# Design review: a minibinder against CbiX

The target is the cobalamin (vitamin B12) biosynthesis protein CbiX from Desulfonatronospira, or possibly one domain of it.

Target sequence: MSAQALIVLAHGSRNFRANQAFLEMVEKAGQESGEKNIFGAFFSLADPGLEDVVQKLCREGIEKIVVFPYFLLDGSHVEKDIPERVRLIGEKFPRVSFEVLSSLEHEPLMKSIVVDRARRLSM

Starting binder sequence: PTEQELRDYPAGLRIVRVSLELLADHPERVKRGFVNPADFERYKELLKKLAKAKPEEFKALKEEGLKFMERVYADAEEHERRQNQ

All structures and binding effects described here are computed, and none has been measured.

## 1. E70W

Binder E70, on helix 4, lies against target F16 and R17 and forms a salt bridge with R17. With E70W, the modeled complex seems far more loosely bound, and the starting sequence remains the working design.

The mutant cannot be placed reliably on the target, so its contacts are unknown. Tryptophan removes the charge that pairs with R17 and adds considerable bulk, either of which could be responsible.

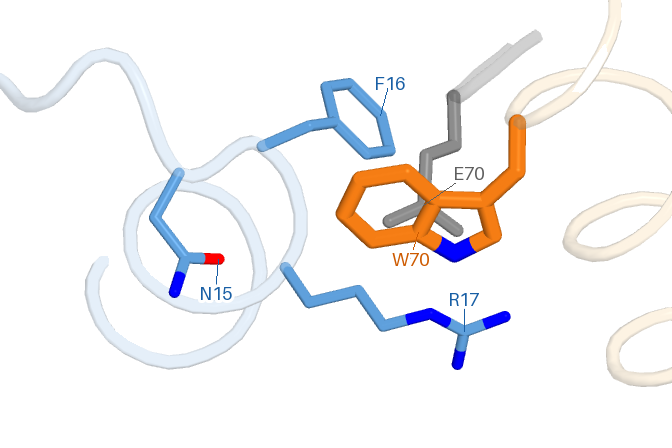
E70W is overlaid on the earlier pose, with the old side chain in gray, the new one in orange, and target N15, F16 and R17 in blue. These views use one predicted model apiece and draw its polar contacts as dashes; a bond that most other predictions lack is treated as absent in the text.

## 2. E70P

The same glutamate, the partner of target R17, now becomes proline. What is modeled in this case appears to impair binding severely, and E70 stays.

Again no dependable binding mode emerges. Proline lacks the backbone NH that a helix uses for hydrogen bonding and may distort helix 4. Since two very different replacements both fare badly, the lost salt bridge is the simplest shared explanation.

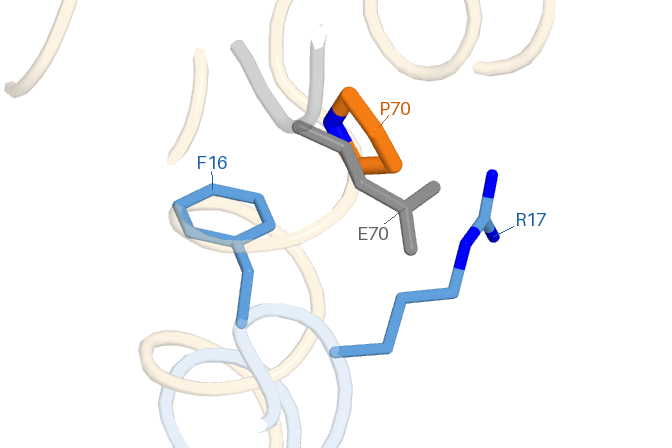
E70P is overlaid on the earlier pose beside target F16 and R17.

## 3. M69Y

Binder M69, also on helix 4, rests against target F16. As a result of M69Y, a great deal of predicted affinity is lost, and the mutation is dropped.

The mutant's position on the target is uncertain. Flexible methionine can mold itself around a phenyl ring, whereas a rigid tyrosine may not fit the same space.

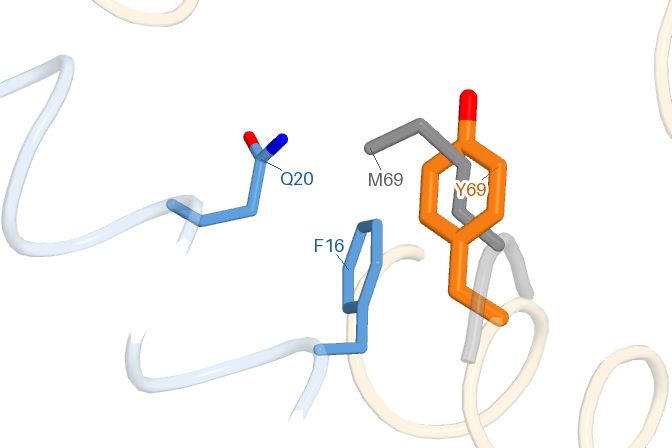
M69Y is overlaid on the earlier pose near target F16 and Q20.

## 4. R29L

Binder R29, on helix 2, lies against target D47 and forms a salt bridge with it. Introduced into the working design, R29L produces a loss in predicted binding, so R29 is retained.

There is no trustworthy arrangement of the complex to inspect. Leucine offers a carboxylate neither charge nor hydrogen bonds, which probably accounts for the loss.

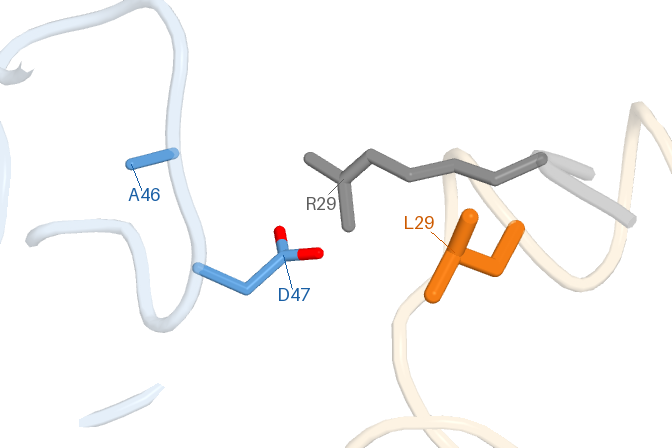
R29L is shown with target A46 and D47.

## 5. I15F

Binder I15, on helix 1, sits against target L23 and E27. Assessed with I15F, the binder is predicted to underperform the working design, which keeps its isoleucine.

This mutant also lacks a well-defined placement. The larger ring may hold helix 1 away from the target helix it faces.

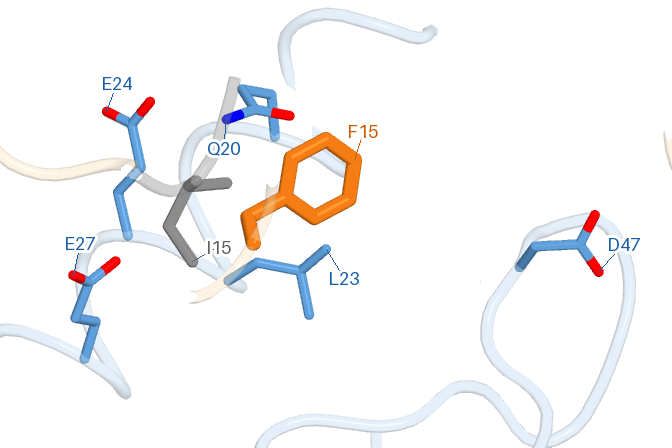
I15F is shown among target Q20, L23, E24, E27 and D47.

## 6. D25T

Binder D25, at the end of helix 1, has no consistent contact with the target. With D25T, the modeled complex seems more tightly bound, and this mutant becomes the working design.

T25 only grazes target R59, but the binder shifts. Binder R14 gains a hydrogen bond to the backbone of target K36 and a contact with target F39, while binder V18 replaces L22 against target P48. Binder S19 loses its hydrogen bond to target Q20, and binder E70 leaves target F16. The benefit may come from this new seating more than from the threonine's own contact.

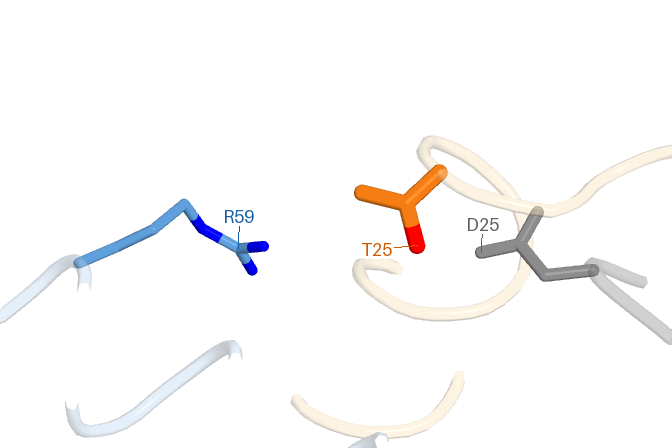
D25T is shown near target R59, with the old binder overlaid on the new pose.

## 7. D8W

In the working design, binder D8 on helix 1 forms a salt bridge with target K28. The modeled change is D8W, and it appears to impair binding, so it is set aside.

W8 leans on K28 but cannot pair with its charge. The binder shifts and recovers several starting contacts, while its R14 loses target K36 and F39 and its V18 loses target P48. The salt bridge probably helps hold the newer seating.

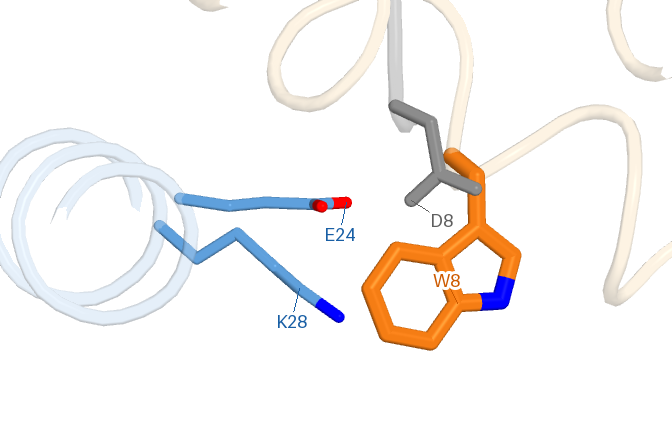
D8W is shown with target E24 and K28.

## 8. L22M

Binder L22, on helix 1, lies against target D47 and D52. As a result of L22M, predicted affinity is lost, and leucine stays.

M22 keeps both neighbors and adds target P48, and binder Y73 picks up target N15. However, the salt bridge between binder E21 and target K56 disappears. That loss, perhaps with the cost of ordering a more flexible side chain, may outweigh the extra packing.

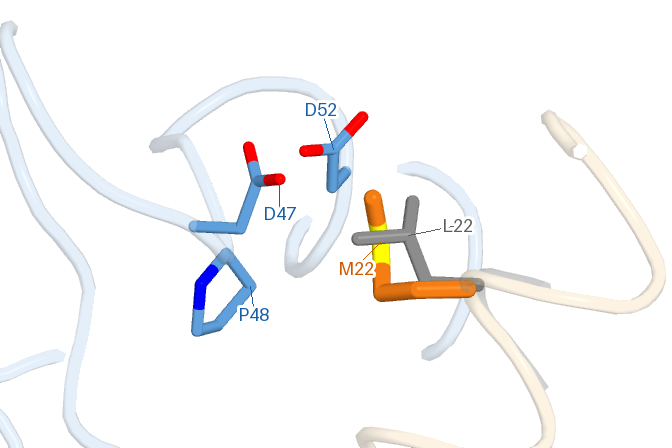
L22M is shown with target D47, P48 and D52.

## 9. P10Y

Binder P10, on helix 1, makes only glancing contact with target Q31. Introduced into the working design, P10Y produces a loss in computed binding and is not kept.

Y10 finds no lasting partner. Packing appears elsewhere, including binder L22 against target P48, but binder A11 loses target E27 and binder R14 loses target K36 and F39. The large ring seems to disturb helix 1's fit without contributing a contact of its own.

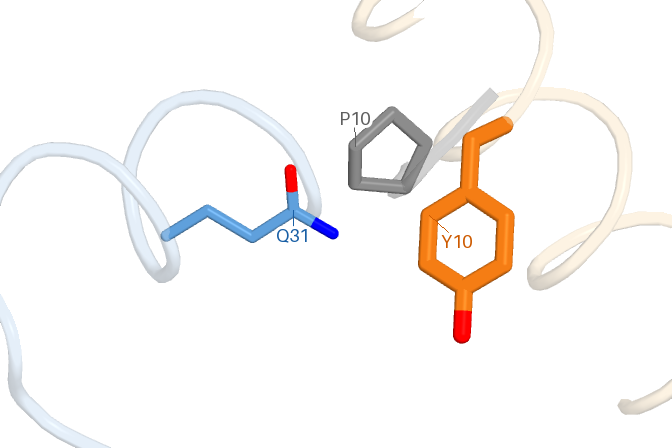
P10Y is shown near target Q31, with the old binder overlaid on the new pose.

## 10. R14D

Binder R14, on helix 1, lies against target E27 and F39, forms a salt bridge with E27, and hydrogen-bonds to the backbone of target K36. Assessed with R14D, the binder is expected to underperform the working design, so arginine remains.

Binder D14 and G12 make backbone hydrogen bonds with target E27, but D14 also puts a negative charge beside that glutamate. Binder A11 and I15 lose their packing against E27, and binder D8 loses its bridge to target K28. Charge repulsion and shorter reach are the likely causes.

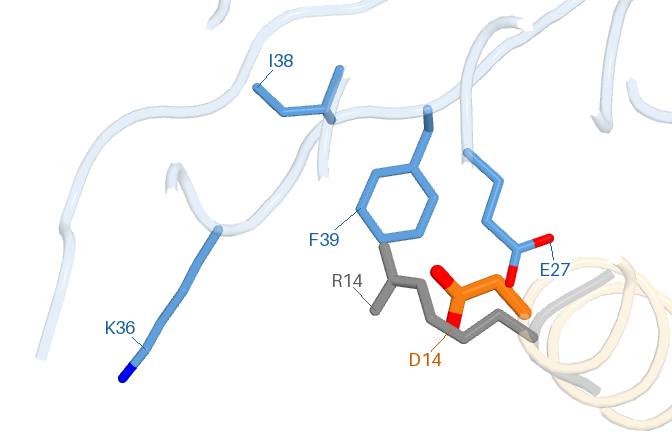
Binder mutation R14D is shown with target E27, K36, I38 and F39.

## 11. E63Q

Binder E63, on helix 4, forms a salt bridge with target R17. With E63Q, the predicted complex seems more loosely bound, and the working design is unchanged.

Q63 has no persistent target contact, and the other contacts stay as they were. Because glutamine is nearly the same size as glutamate, this points to charge as the useful property here.

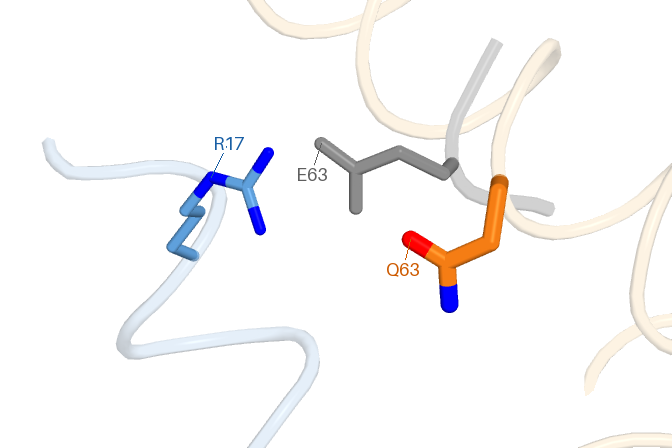
E63Q is shown with target R17.

## 12. V30I

Binder V30, on helix 2, makes no regular contact with the target. What is modeled here is V30I, and it appears to enhance binding greatly. It joins D25T in the working design.

I30 just brushes target D47, and binder V18 loses its contact with target P48. These small changes do not explain so large a gain. The added carbon might improve packing within the binder, but that is conjecture.

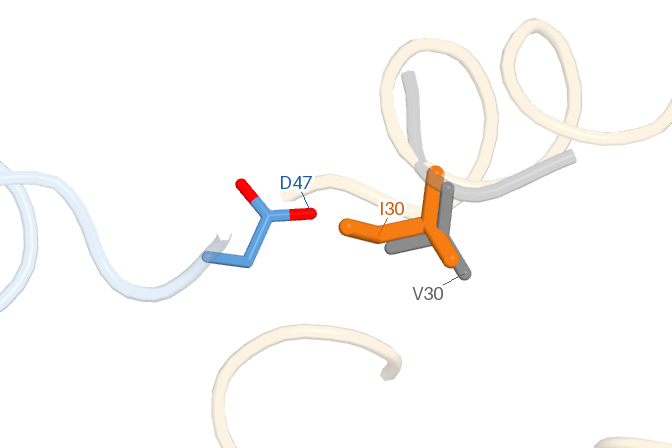
V30I is shown with target D47.

## 13. I15L

Binder I15 now sits against target L23, E24 and E27. As a result of I15L, computed affinity is lost, and the mutation is discarded.

L15 touches the same residues, and binder H26 even gains a hydrogen bond to target Q55, so the contacts leave the loss unexplained. Together with I15F, it suggests that isoleucine's particular shape matters beyond its hydrophobicity.

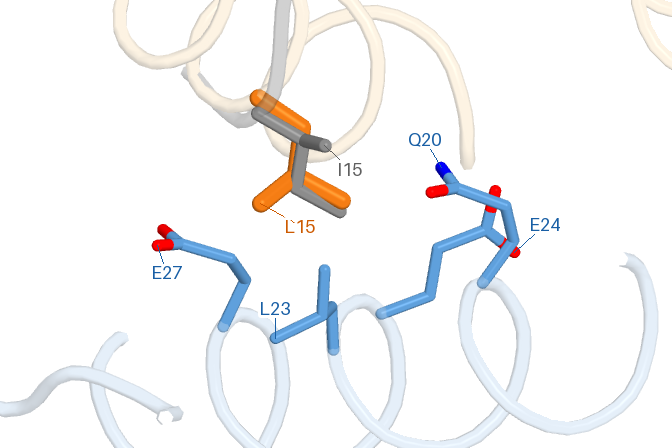
I15L is shown with target Q20, L23, E24 and E27.

## 14. A11Q

Binder A11, on helix 1, lightly contacts target E24, E27, K28 and Q31. Introduced into the working design, A11Q produces a large loss in predicted binding, so alanine stays.

The mutant has no reliable docking geometry. A methyl group with these neighbors suggests a close approach between helices, probably too close to admit glutamine.

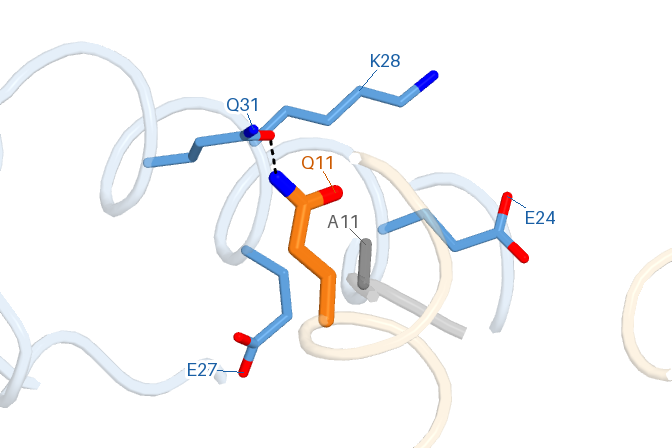
A11Q is shown among target E24, E27, K28 and Q31.

## 15. K62D

Binder K62, on helix 4, forms a salt bridge with target E24. Assessed with K62D, the binder is predicted to fall far short of the working design, and K62 is kept.

Where this mutant would sit is unclear. In the existing arrangement, aspartate would turn attraction to E24 into repulsion, a plausible reason for the loss.

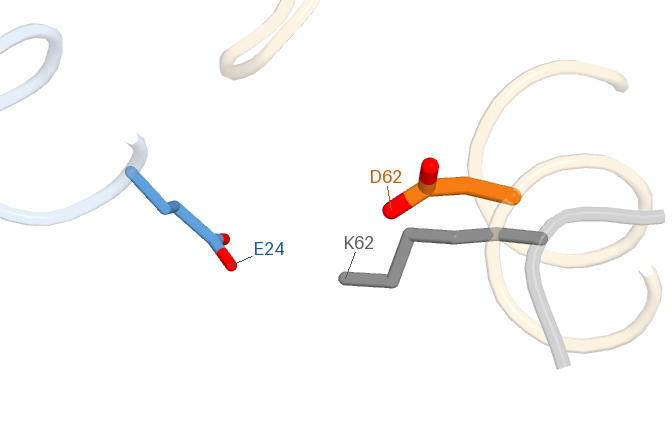
K62D is shown with target E24.

## 16. D8G

Binder D8, the salt-bridge partner of target K28, now becomes glycine. With D8G, the modeled complex seems much more loosely bound, and D8 remains.

G8 makes no sustained contact, and the binder shifts. Some starting contacts return, such as binder S19 with target Q20, but binder R14 loses its packing against target E27 and F39 and its hydrogen bond to target K36. As with D8W, removing the charge appears to unseat helix 1, and glycine's flexibility may add to the damage.

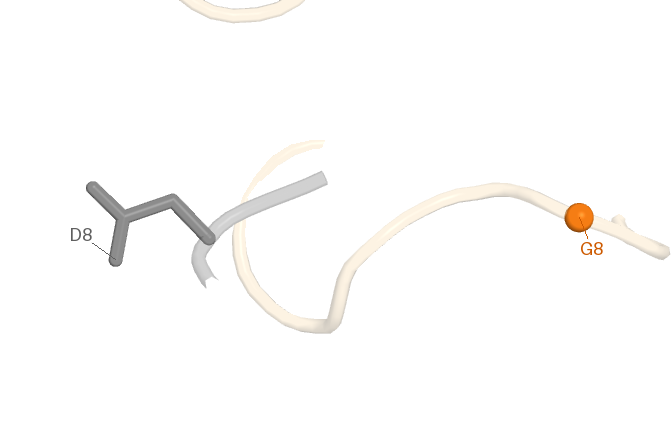
D8G is shown with the old binder overlaid on the new pose and no target residue near enough to draw.

## 17. L66F

Binder L66, on helix 4, rests against target F16, R17 and Q20. The mutation modeled is L66F, and it appears to enhance binding, so it enters the working design.

F66 keeps the same partners. Its broad ring probably covers this patch more fully, and an aromatic face can interact favorably with both phenylalanine and arginine.

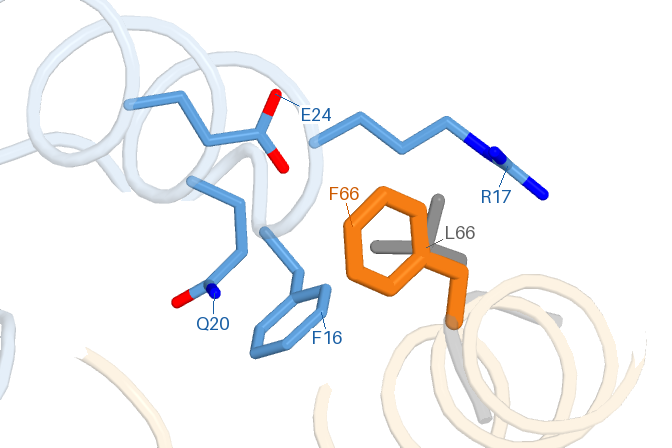
L66F is shown with target F16, R17, Q20 and E24.

## 18. P10A

Binder P10 still only skims target Q31. As a result of P10A, predicted affinity is gained, and the mutation is carried forward.

A10 touches Q31 just as lightly, but binder R7 gains a backbone hydrogen bond with it. Alanine may let helix 1 adopt a more regular backbone. P10Y also removes proline yet fares worse, so a small replacement seems to matter too.

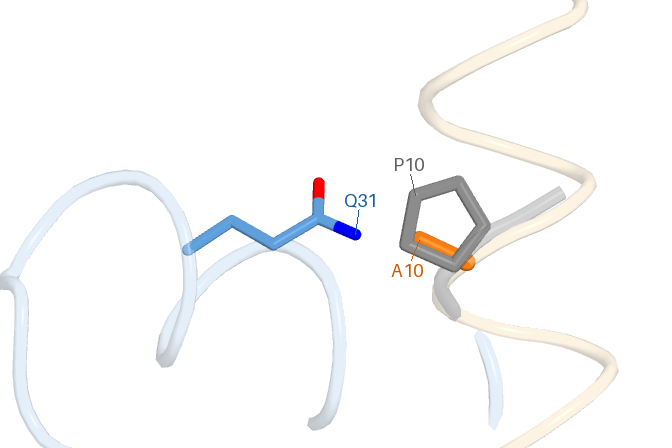
P10A is shown with target Q31.

## The resulting design

The best design combines D25T, V30I, L66F and P10A. It is predicted to bind far better than the starting design, and its interface is modeled with confidence.

Final binder sequence: PTEQELRDYAAGLRIVRVSLELLATHPERIKRGFVNPADFERYKELLKKLAKAKPEEFKALKEEGFKFMERVYADAEEHERRQNQ

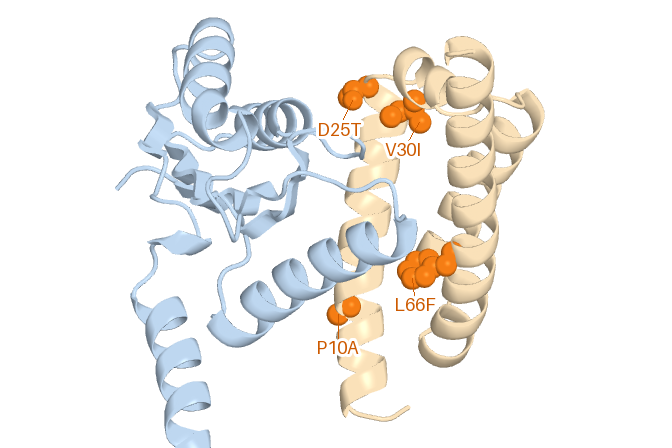
The whole final complex is shown with the target in pale blue, the binder in pale orange, and the side chains that differ from the start as orange spheres.

## What this target wants from a binder

The predictions favor close packing by binder helices 1 and 4, supported by complementary charges. On helix 1, they favor an acid at position 8 for target K28, small residues at 10 and 11, and isoleucine at 15 against target L23, E24 and E27. Arginine at 14 reaches target E27, F39 and the K36 backbone. Farther along, leucine is preferred to methionine at 22, and arginine at 29 on helix 2 pairs with target D47 and D52. Threonine at 25 and isoleucine at 30 are favored despite minimal contact, so positions at the rim deserve attention.

On helix 4, the predictions favor phenylalanine at 66 and methionine at 69 around target F16, acids at 63 and 70 for target R17, and lysine at 62 for target E24. The final model also pairs binder E21 with target K56 and R59, binder Y73 with target R14 and F16, and binder E80 with target R14, although no mutant tests these positions.

The predictions disfavor removing or reversing paired charges, placing larger side chains at 10, 11, 15 or 69, and putting proline or glycine in place of helical salt-bridge residues. New contacts alone are a poor guide: several mutants gain some and still lose predicted affinity, often while giving up a salt bridge or the hold of binder R14 on the target.